Enamine/imine deaminase was the target.

Target sequence: MSTPSDKPHIEPVQPEGWAPAKGYSNGMVSHGGRTVWVAGQIAWDEQQRLVGRGDFQAQFRQALENVRAVVEAAGGEPWHLVRLTIYVSDKRDYLADLKAIGTIYRDVLGRHFPAMALVQVADLLEEGALVEIEGTAVLPD

Starting binder sequence: GLEEKKEEFERFIKELQEELEKEIPEEKHKILRNYAGLVASQYKEESQNGPGIPMDLEDALMMAEMWLRRFVSEEIAEKFIKKVREYLESQ

All structures and effects on binding described here were computed, not measured.

In trial 1, methionine in place of binder Glu46 and leucine in place of Ile53 reduced predicted affinity relative to the starting design, which remained the current lead. Leu53 kept the loop's backbone hydrogen bond to target Gly23 and its packing on Tyr105, Phe113 and Met116, adding Tyr94. Met46 gave up a marginal contact with target Lys99. These small changes did not explain the decline.

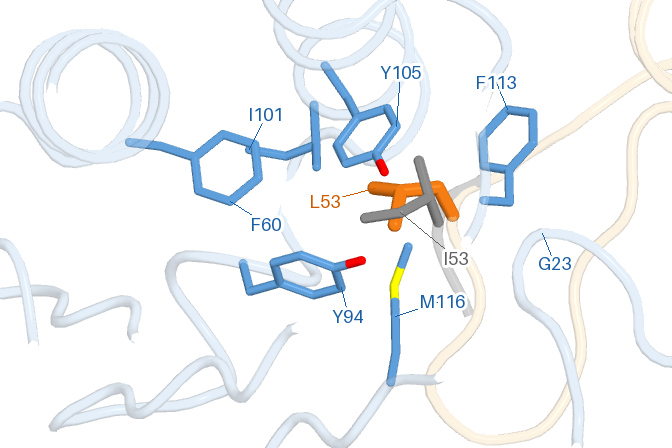
Leucine in place of Ile53 near target Gly23, Tyr94, Tyr105, Phe113 and Met116, with the old side chain gray, the new one orange and target residues blue. These views use one predicted model apiece and draw its polar contacts as dashes; the description keeps to bonds found in a majority of the models.

Trial 2 tested phenylalanine in place of Asn49 and lysine in place of Glu58; modelled binding dropped. Phe49, in the binder's loop, rested against target Lys22, which asparagine had only grazed. Lys58, in helix 3, brought a positive charge close to target Arg111, and repulsion may have outweighed the added packing.

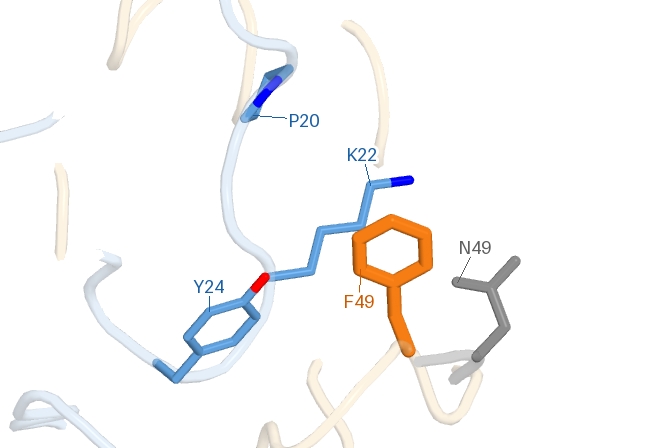
Phenylalanine in place of Asn49, with target Pro20, Lys22 and Tyr24.

In trial 3, the predicted affinity class for leucine in place of Met62 and methionine in place of Phe71 was unaltered, and neither was retained. Both lay in helix 3. Leu62 packed on target Arg111 as methionine had. Met71 kept target Glu11 and reached Pro12 but left Lys7, Pro8 and Ile10, suggesting that the ring's broader coverage was dispensable.

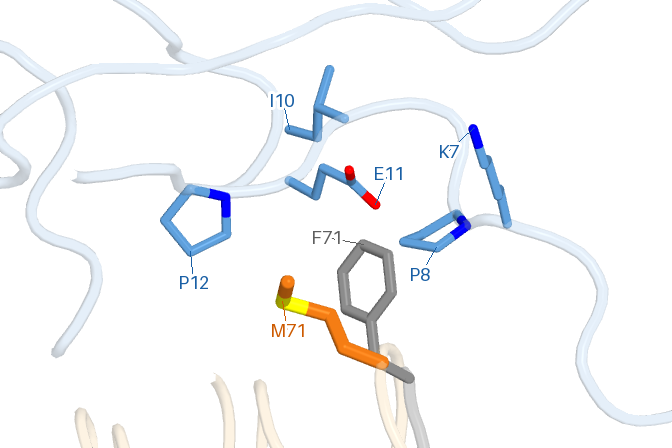
Methionine in place of Phe71, with target Lys7, Pro8, Ile10, Glu11 and Pro12.

The trial 4 variant, with arginine in place of Glu45 and isoleucine in place of Met63, was predicted to perform worse than the current lead. Reversing the charge at loop position 45 turned a salt bridge with target Lys22 into a probably repulsive pairing. Ile63 still met target Phe113, but binder Met55 lost that residue, and binder Trp67 lost target Ile10 and Met28.

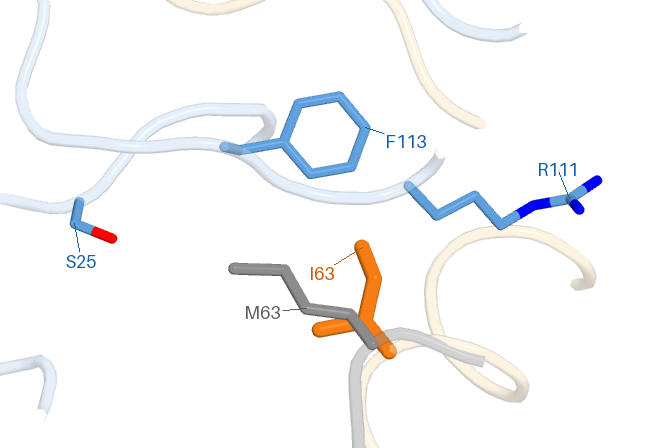
Isoleucine in place of Met63, with target Ser25, Arg111 and Phe113.

In trial 5, phenylalanine in place of Leu38 and aspartate in place of Glu58 lowered predicted affinity. Leu38, in helix 2, had packed on target Pro20 and Lys22, whereas the rigid ring only brushed Pro20 and Ala21. Asp58 gained a salt bridge with target Arg111, which apparently could not offset the lost packing and a broken bridge between binder Arg33 and target Glu16.

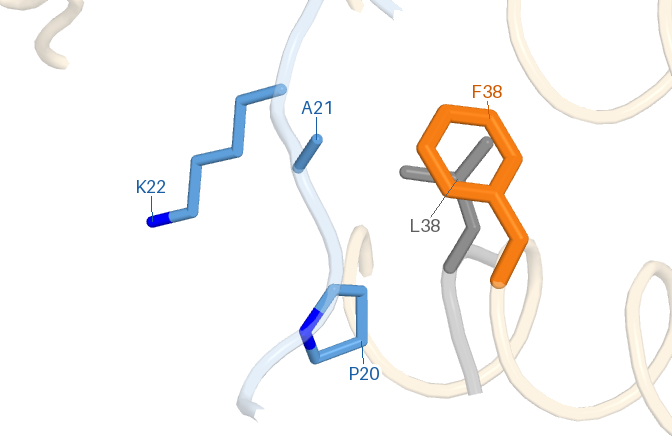
Phenylalanine in place of Leu38, with target Pro20, Ala21 and Lys22.

Trial 6 tested methionine in place of Asn34 and glutamine in place of Met62; modelled binding rose, and the variant became the current lead. Asn34, in helix 2, had scarcely reached target Gln14, but the longer, nonpolar methionine lay along Pro12, Val13 and Gln14. Gln62 kept the packing on target Arg111 and added a hydrogen bond, its neutral amide being a suitable partner for a guanidinium group. Either substitution could have supplied the gain.

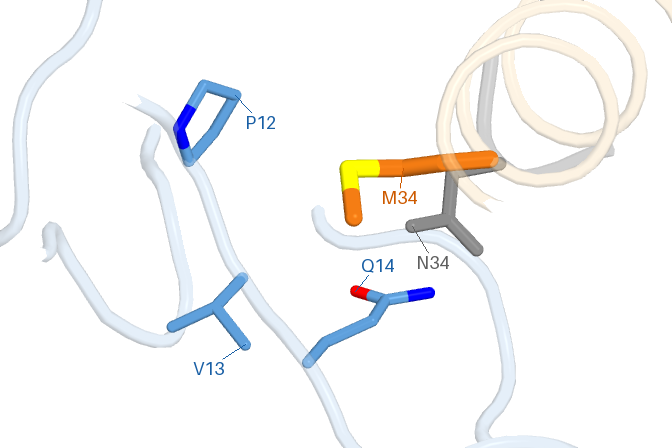
Methionine in place of Asn34, with target Pro12, Val13 and Gln14.

In trial 7, the predicted affinity class for serine in place of both Ile31 and Leu38 was compromised. Ser31 lost the contact with target Pro12, and Ser38 traded packing on Pro20 and Lys22 for a faint touch on Pro20 and Ala21. Helix 2 probably needed nonpolar bulk here, even though binder Pro51 gained contacts with target Met116 and Ala117.

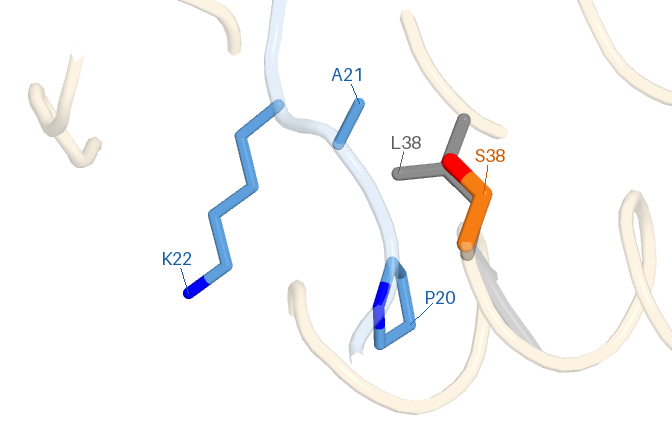
Serine in place of Leu38, with target Pro20, Ala21 and Lys22.

The trial 8 variant, with glutamate in place of Lys30, threonine in place of Ile53 and leucine in place of Phe71, fared worse than the current lead in the model. Thr53 preserved the backbone bond to target Gly23, but the smaller, more polar side chain packed only on Tyr105, abandoning Phe113 and Met116. Glu30, in helix 2, set a negative charge beside target Glu16. Both were plausible costs, whereas Leu71 kept target Pro8 and Glu11 and added Pro12.

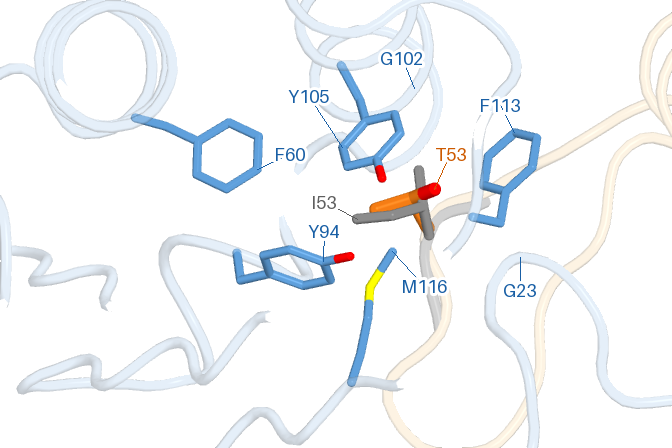
Threonine in place of Ile53, with target Gly23, Tyr105, Phe113 and Met116.

In trial 9, aspartate in place of Met55, arginine in place of Gln62 and leucine in place of Phe71 sharply reduced predicted affinity. The variant could not be placed on the target with confidence, so its contacts were unknown. Judging from the current lead, Asp55 would have put a charge where methionine packed on target Lys22 and Gly23, and Arg62 would have faced the like charge of target Arg111.

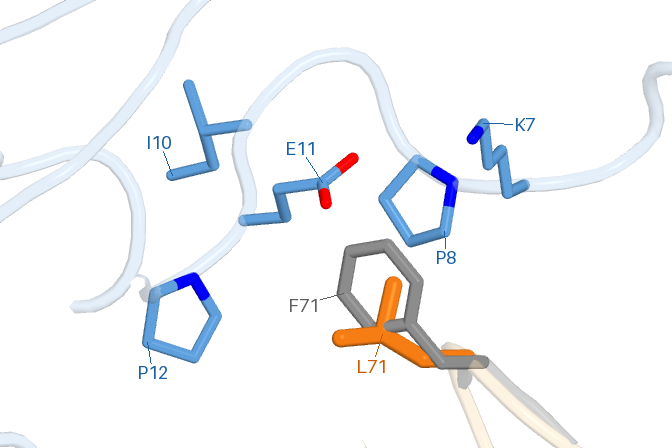
Leucine in place of Phe71, with the variant laid onto the earlier design's pose beside target Lys7, Pro8, Ile10, Glu11 and Pro12.

Trial 10 tested serine in place of Asn49 and leucine in place of Pro54; modelled binding rose, and both loop substitutions entered the current lead. Asn49 had lacked a steady partner, whereas Ser49 hydrogen-bonded to the backbone of target Lys22, partly through its own backbone. Leu54 kept target Leu98, exchanged Gly102 for Lys99 and formed a backbone hydrogen bond to Arg106. Binder Ser47 also bonded to target Lys22, and binder Gln48 met target Leu98, suggesting that the whole loop had settled more closely.

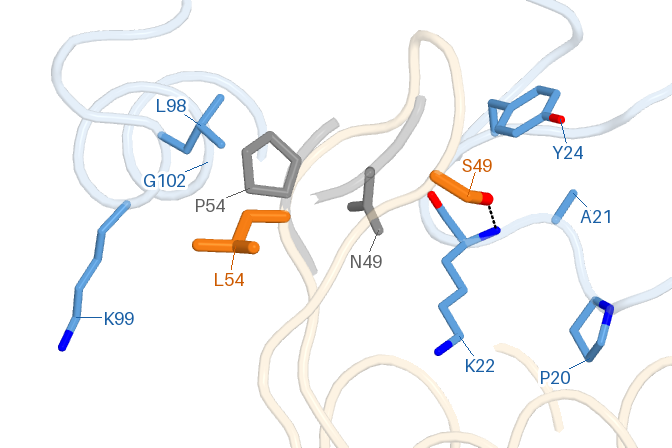
Leucine in place of Pro54 and serine in place of Asn49, with target Pro20, Lys22, Leu98, Lys99 and Gly102.

In trial 11, the predicted affinity class for glutamate in place of Ser41, tyrosine in place of Ser49 and valine in place of Arg70 was severely compromised. Tyr49 leaned on target Lys22 without serine's hydrogen bonds. The short Val70, in helix 3, kept target Pro8 but no longer reached Trp79, and binder Ile31 and Met34 both lost target Pro12. A new salt bridge from Glu41, in helix 2, to target Lys22 evidently did not compensate.

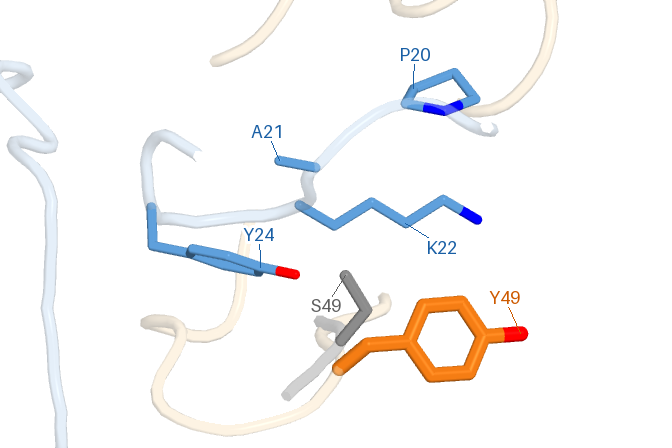
Tyrosine in place of Ser49, with target Pro20, Ala21, Lys22 and Tyr24.

The trial 12 variant, with tryptophan in place of Leu38, lysine in place of Gln62 and asparagine in place of Arg70, was predicted to perform far worse than the current lead. Trp38 kept target Pro20 but, like phenylalanine and serine before it, lost Lys22. Lys62 forfeited the hydrogen bond to target Arg111 and carried the same charge as that residue. Asn70 lost target Trp79 and only skimmed Pro4 and Pro8. Each could have contributed.

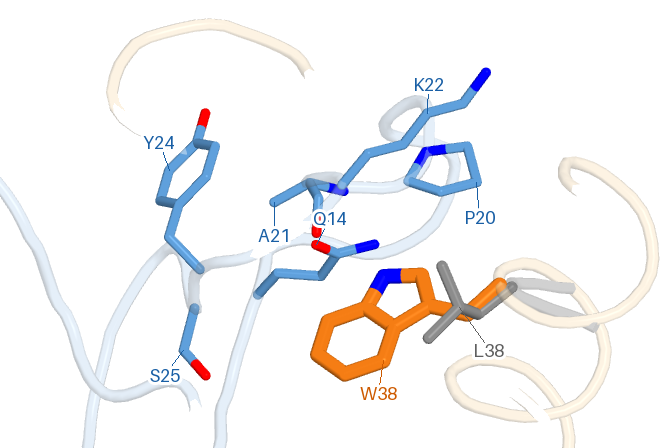
Tryptophan in place of Leu38, with target Pro20, Ala21 and Lys22.

In trial 13, lysine in place of Arg33 and tyrosine in place of Met63 were neutral with respect to predicted affinity and were not kept. Lys33, in helix 2, preserved the salt bridge with target Glu16. Tyr63 extended the packing from target Phe113 to Arg111 and His112, and hydrogen-bonded to Ser25 and the Phe113 backbone. Why these additions brought no net benefit was unclear.

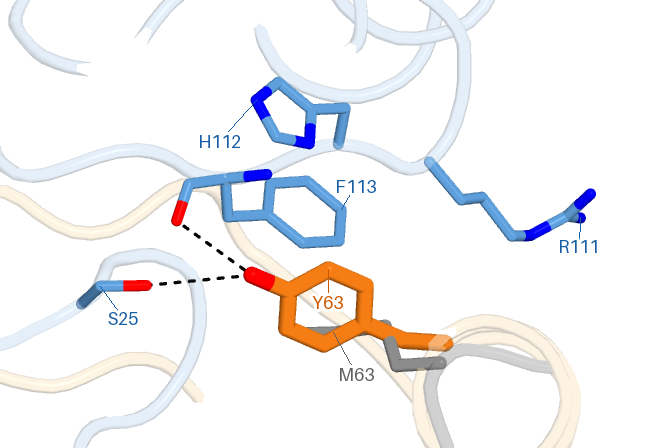
Tyrosine in place of Met63, with target Ser25, Arg111, His112 and Phe113.

Trial 14 tested glutamate in place of Met34 and valine in place of Leu54; modelled binding dropped steeply. Glu34 withdrew from target Pro12 and Val13 and hardly met Gln14, consistent with a charge being unsuited to this largely nonpolar patch. The shorter Val54 kept target Leu98 and the bond to Arg106 but lost Lys99, while binder Gln48 lost target Leu98.

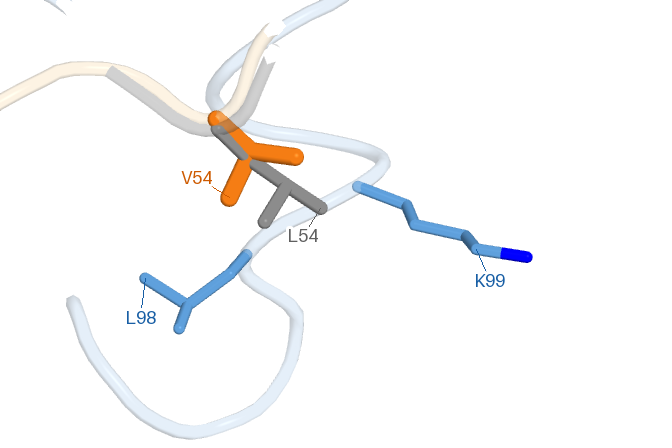
Valine in place of Leu54, with target Leu98 and Lys99.

In trial 15, the predicted affinity class for phenylalanine in place of Gln42, serine in place of Met63 and leucine in place of Phe71 was improved, and the variant became the current lead. Loop residue Phe42 packed on target Lys22 as glutamine had, perhaps covering its aliphatic stem better. Ser63 still touched target Phe113, and Leu71 kept Pro8 and Glu11 while releasing Ile10. The new contacts arose elsewhere: binder Met55 reached target Gly23 and Phe113, and binder Trp67 reached target Trp79. The smaller side chains may have let their neighbors approach, but no single substitution could be credited.

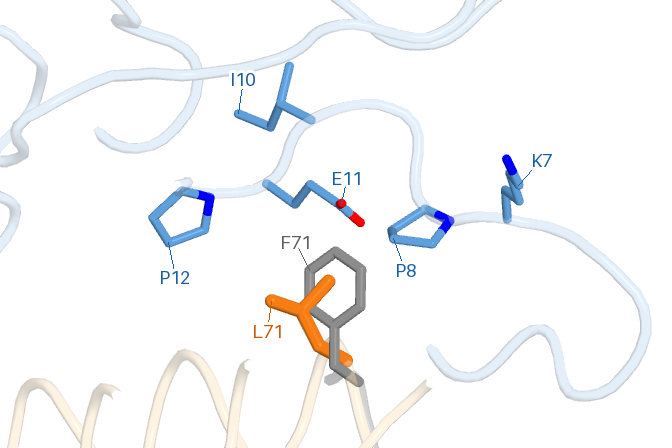
Leucine in place of Phe71, with target Lys7, Pro8, Ile10, Glu11 and Pro12.

The trial 16 variant, with arginine in place of Ile53 and glutamate in place of Arg70, fared far worse than the current lead in the model. Arg53 left target Tyr105, Phe113 and Met116 for Leu95 and Leu98 and lost the backbone bond to Gly23, as might be expected of a long, charged side chain at a hydrophobic site. Binder Ser49 lost its bonds to target Lys22, and binder Glu46 its salt bridge with target Lys99. Glu70 made no lasting contact where arginine had lain against target Trp79.

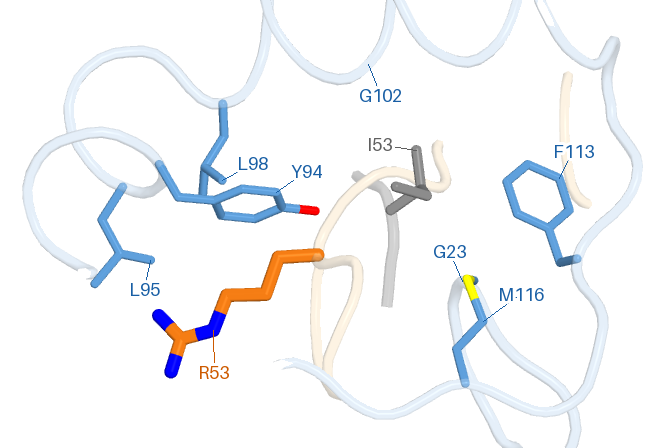
Arginine in place of Ile53, with target Gly23, Leu95, Leu98, Phe113 and Met116.

In trial 17, leucine in place of Arg33, tryptophan in place of Ser47 and methionine in place of Gly52 reduced predicted affinity. Met52 packed on target Tyr24, Met116, Ala117 and Leu118 and made a backbone hydrogen bond to Tyr94, where glycine had made only glancing contacts. However, Leu33 lost the salt bridge with target Glu16, and Trp47 exchanged a hydrogen bond to Lys22 for packing on Lys99. Binder Glu46 and Ser49 also lost their polar contacts, so the added packing probably came at too high a price.

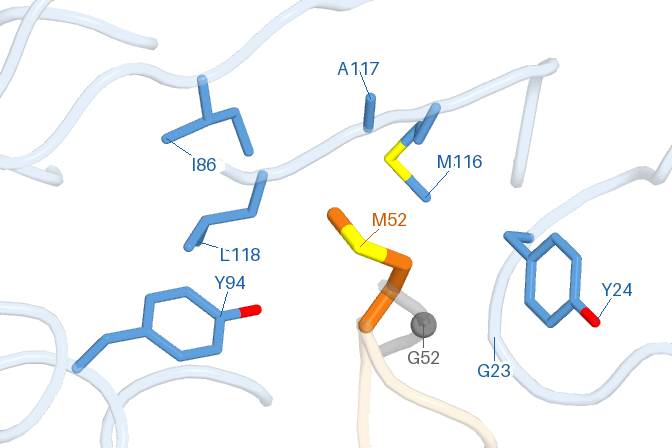
Methionine in place of Gly52, with target Tyr24, Tyr94, Met116, Ala117 and Leu118.

Trial 18 tested tyrosine in place of Leu54 and phenylalanine in place of Leu71; modelled binding dropped. Tyr54 reproduced leucine's contacts with target Leu98, Lys99 and Arg106, and Phe71 added target Lys7 to Pro8 and Glu11. Binder Ser47 and Ser49, however, lost their hydrogen bonds to target Lys22, suggesting that the extra bulk had shifted the loop.

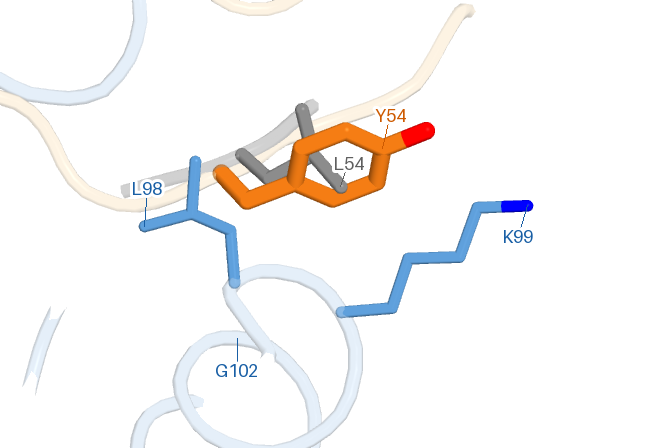
Tyrosine in place of Leu54, with target Leu98, Lys99 and Gly102.

In trial 19, the predicted affinity class for tyrosine in place of Glu46, tryptophan in place of Ser49 and arginine in place of Ile53 was severely compromised. Tyr46 lost the salt bridge with target Lys99, and Trp49 moved from Lys22 to Leu98 and Gly102. Arg53 again left the hydrophobic site, and its backbone bonded to target Lys22 instead of Gly23. With binder Pro51 also off target Met116 and Ala117, the loop appeared to have been displaced.

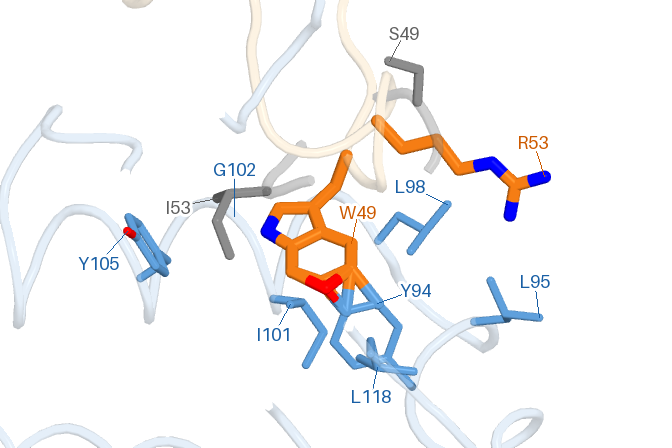
Arginine in place of Ile53 and tryptophan in place of Ser49, with the old binder laid onto the new pose near target Tyr94, Leu98, Gly102 and Tyr105.

The best design overall came from trial 15. It carried Met34, Phe42, Ser49, Leu54, Gln62, Ser63 and Leu71, had a confidently modelled interface, and was predicted to bind far better than the starting design.

Final binder sequence: GLEEKKEEFERFIKELQEELEKEIPEEKHKILRMYAGLVASFYKEESQSGPGILMDLEDALQSAEMWLRRLVSEEIAEKFIKKVREYLESQ

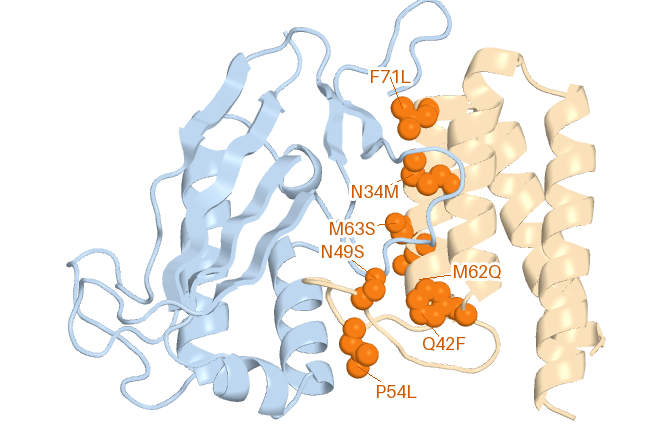
The whole final complex, with the target pale blue, the binder pale orange and side chains that differ from the start shown as orange spheres.

Although substitutions were never tested singly, the predictions favored a closely fitted binder loop: isoleucine at 53 against target Tyr105, Phe113 and Met116, leucine at 54 against Leu98 and Lys99, and methionine at 55 against Lys22, Gly23 and Phe113. Target Lys22 was a hub, met by small hydrogen-bonding serines at binder positions 47 and 49 and nonpolar side chains at 38 and 42.

In helix 2, they favored a positive charge at 33 for target Glu16, methionine at 34 along Pro12 to Gln14, and leucine at 38 on Pro20. In helix 3, target Arg111 was served by acidic Asp59, which also paired with Arg106, and neutral Gln62, while binder Trp67 and Arg70 covered target Trp79. Binder positions 63 and 71 tolerated several sizes.

The predictions disfavored like charges facing target Glu16, Lys22 or Arg111, charged residues at binder positions 34, 53 and 55, aromatic rings at 38, 49 and 54, and shorter side chains at 70. Added contacts generally did not help when they came at the expense of existing packing or the loop's hydrogen bonds.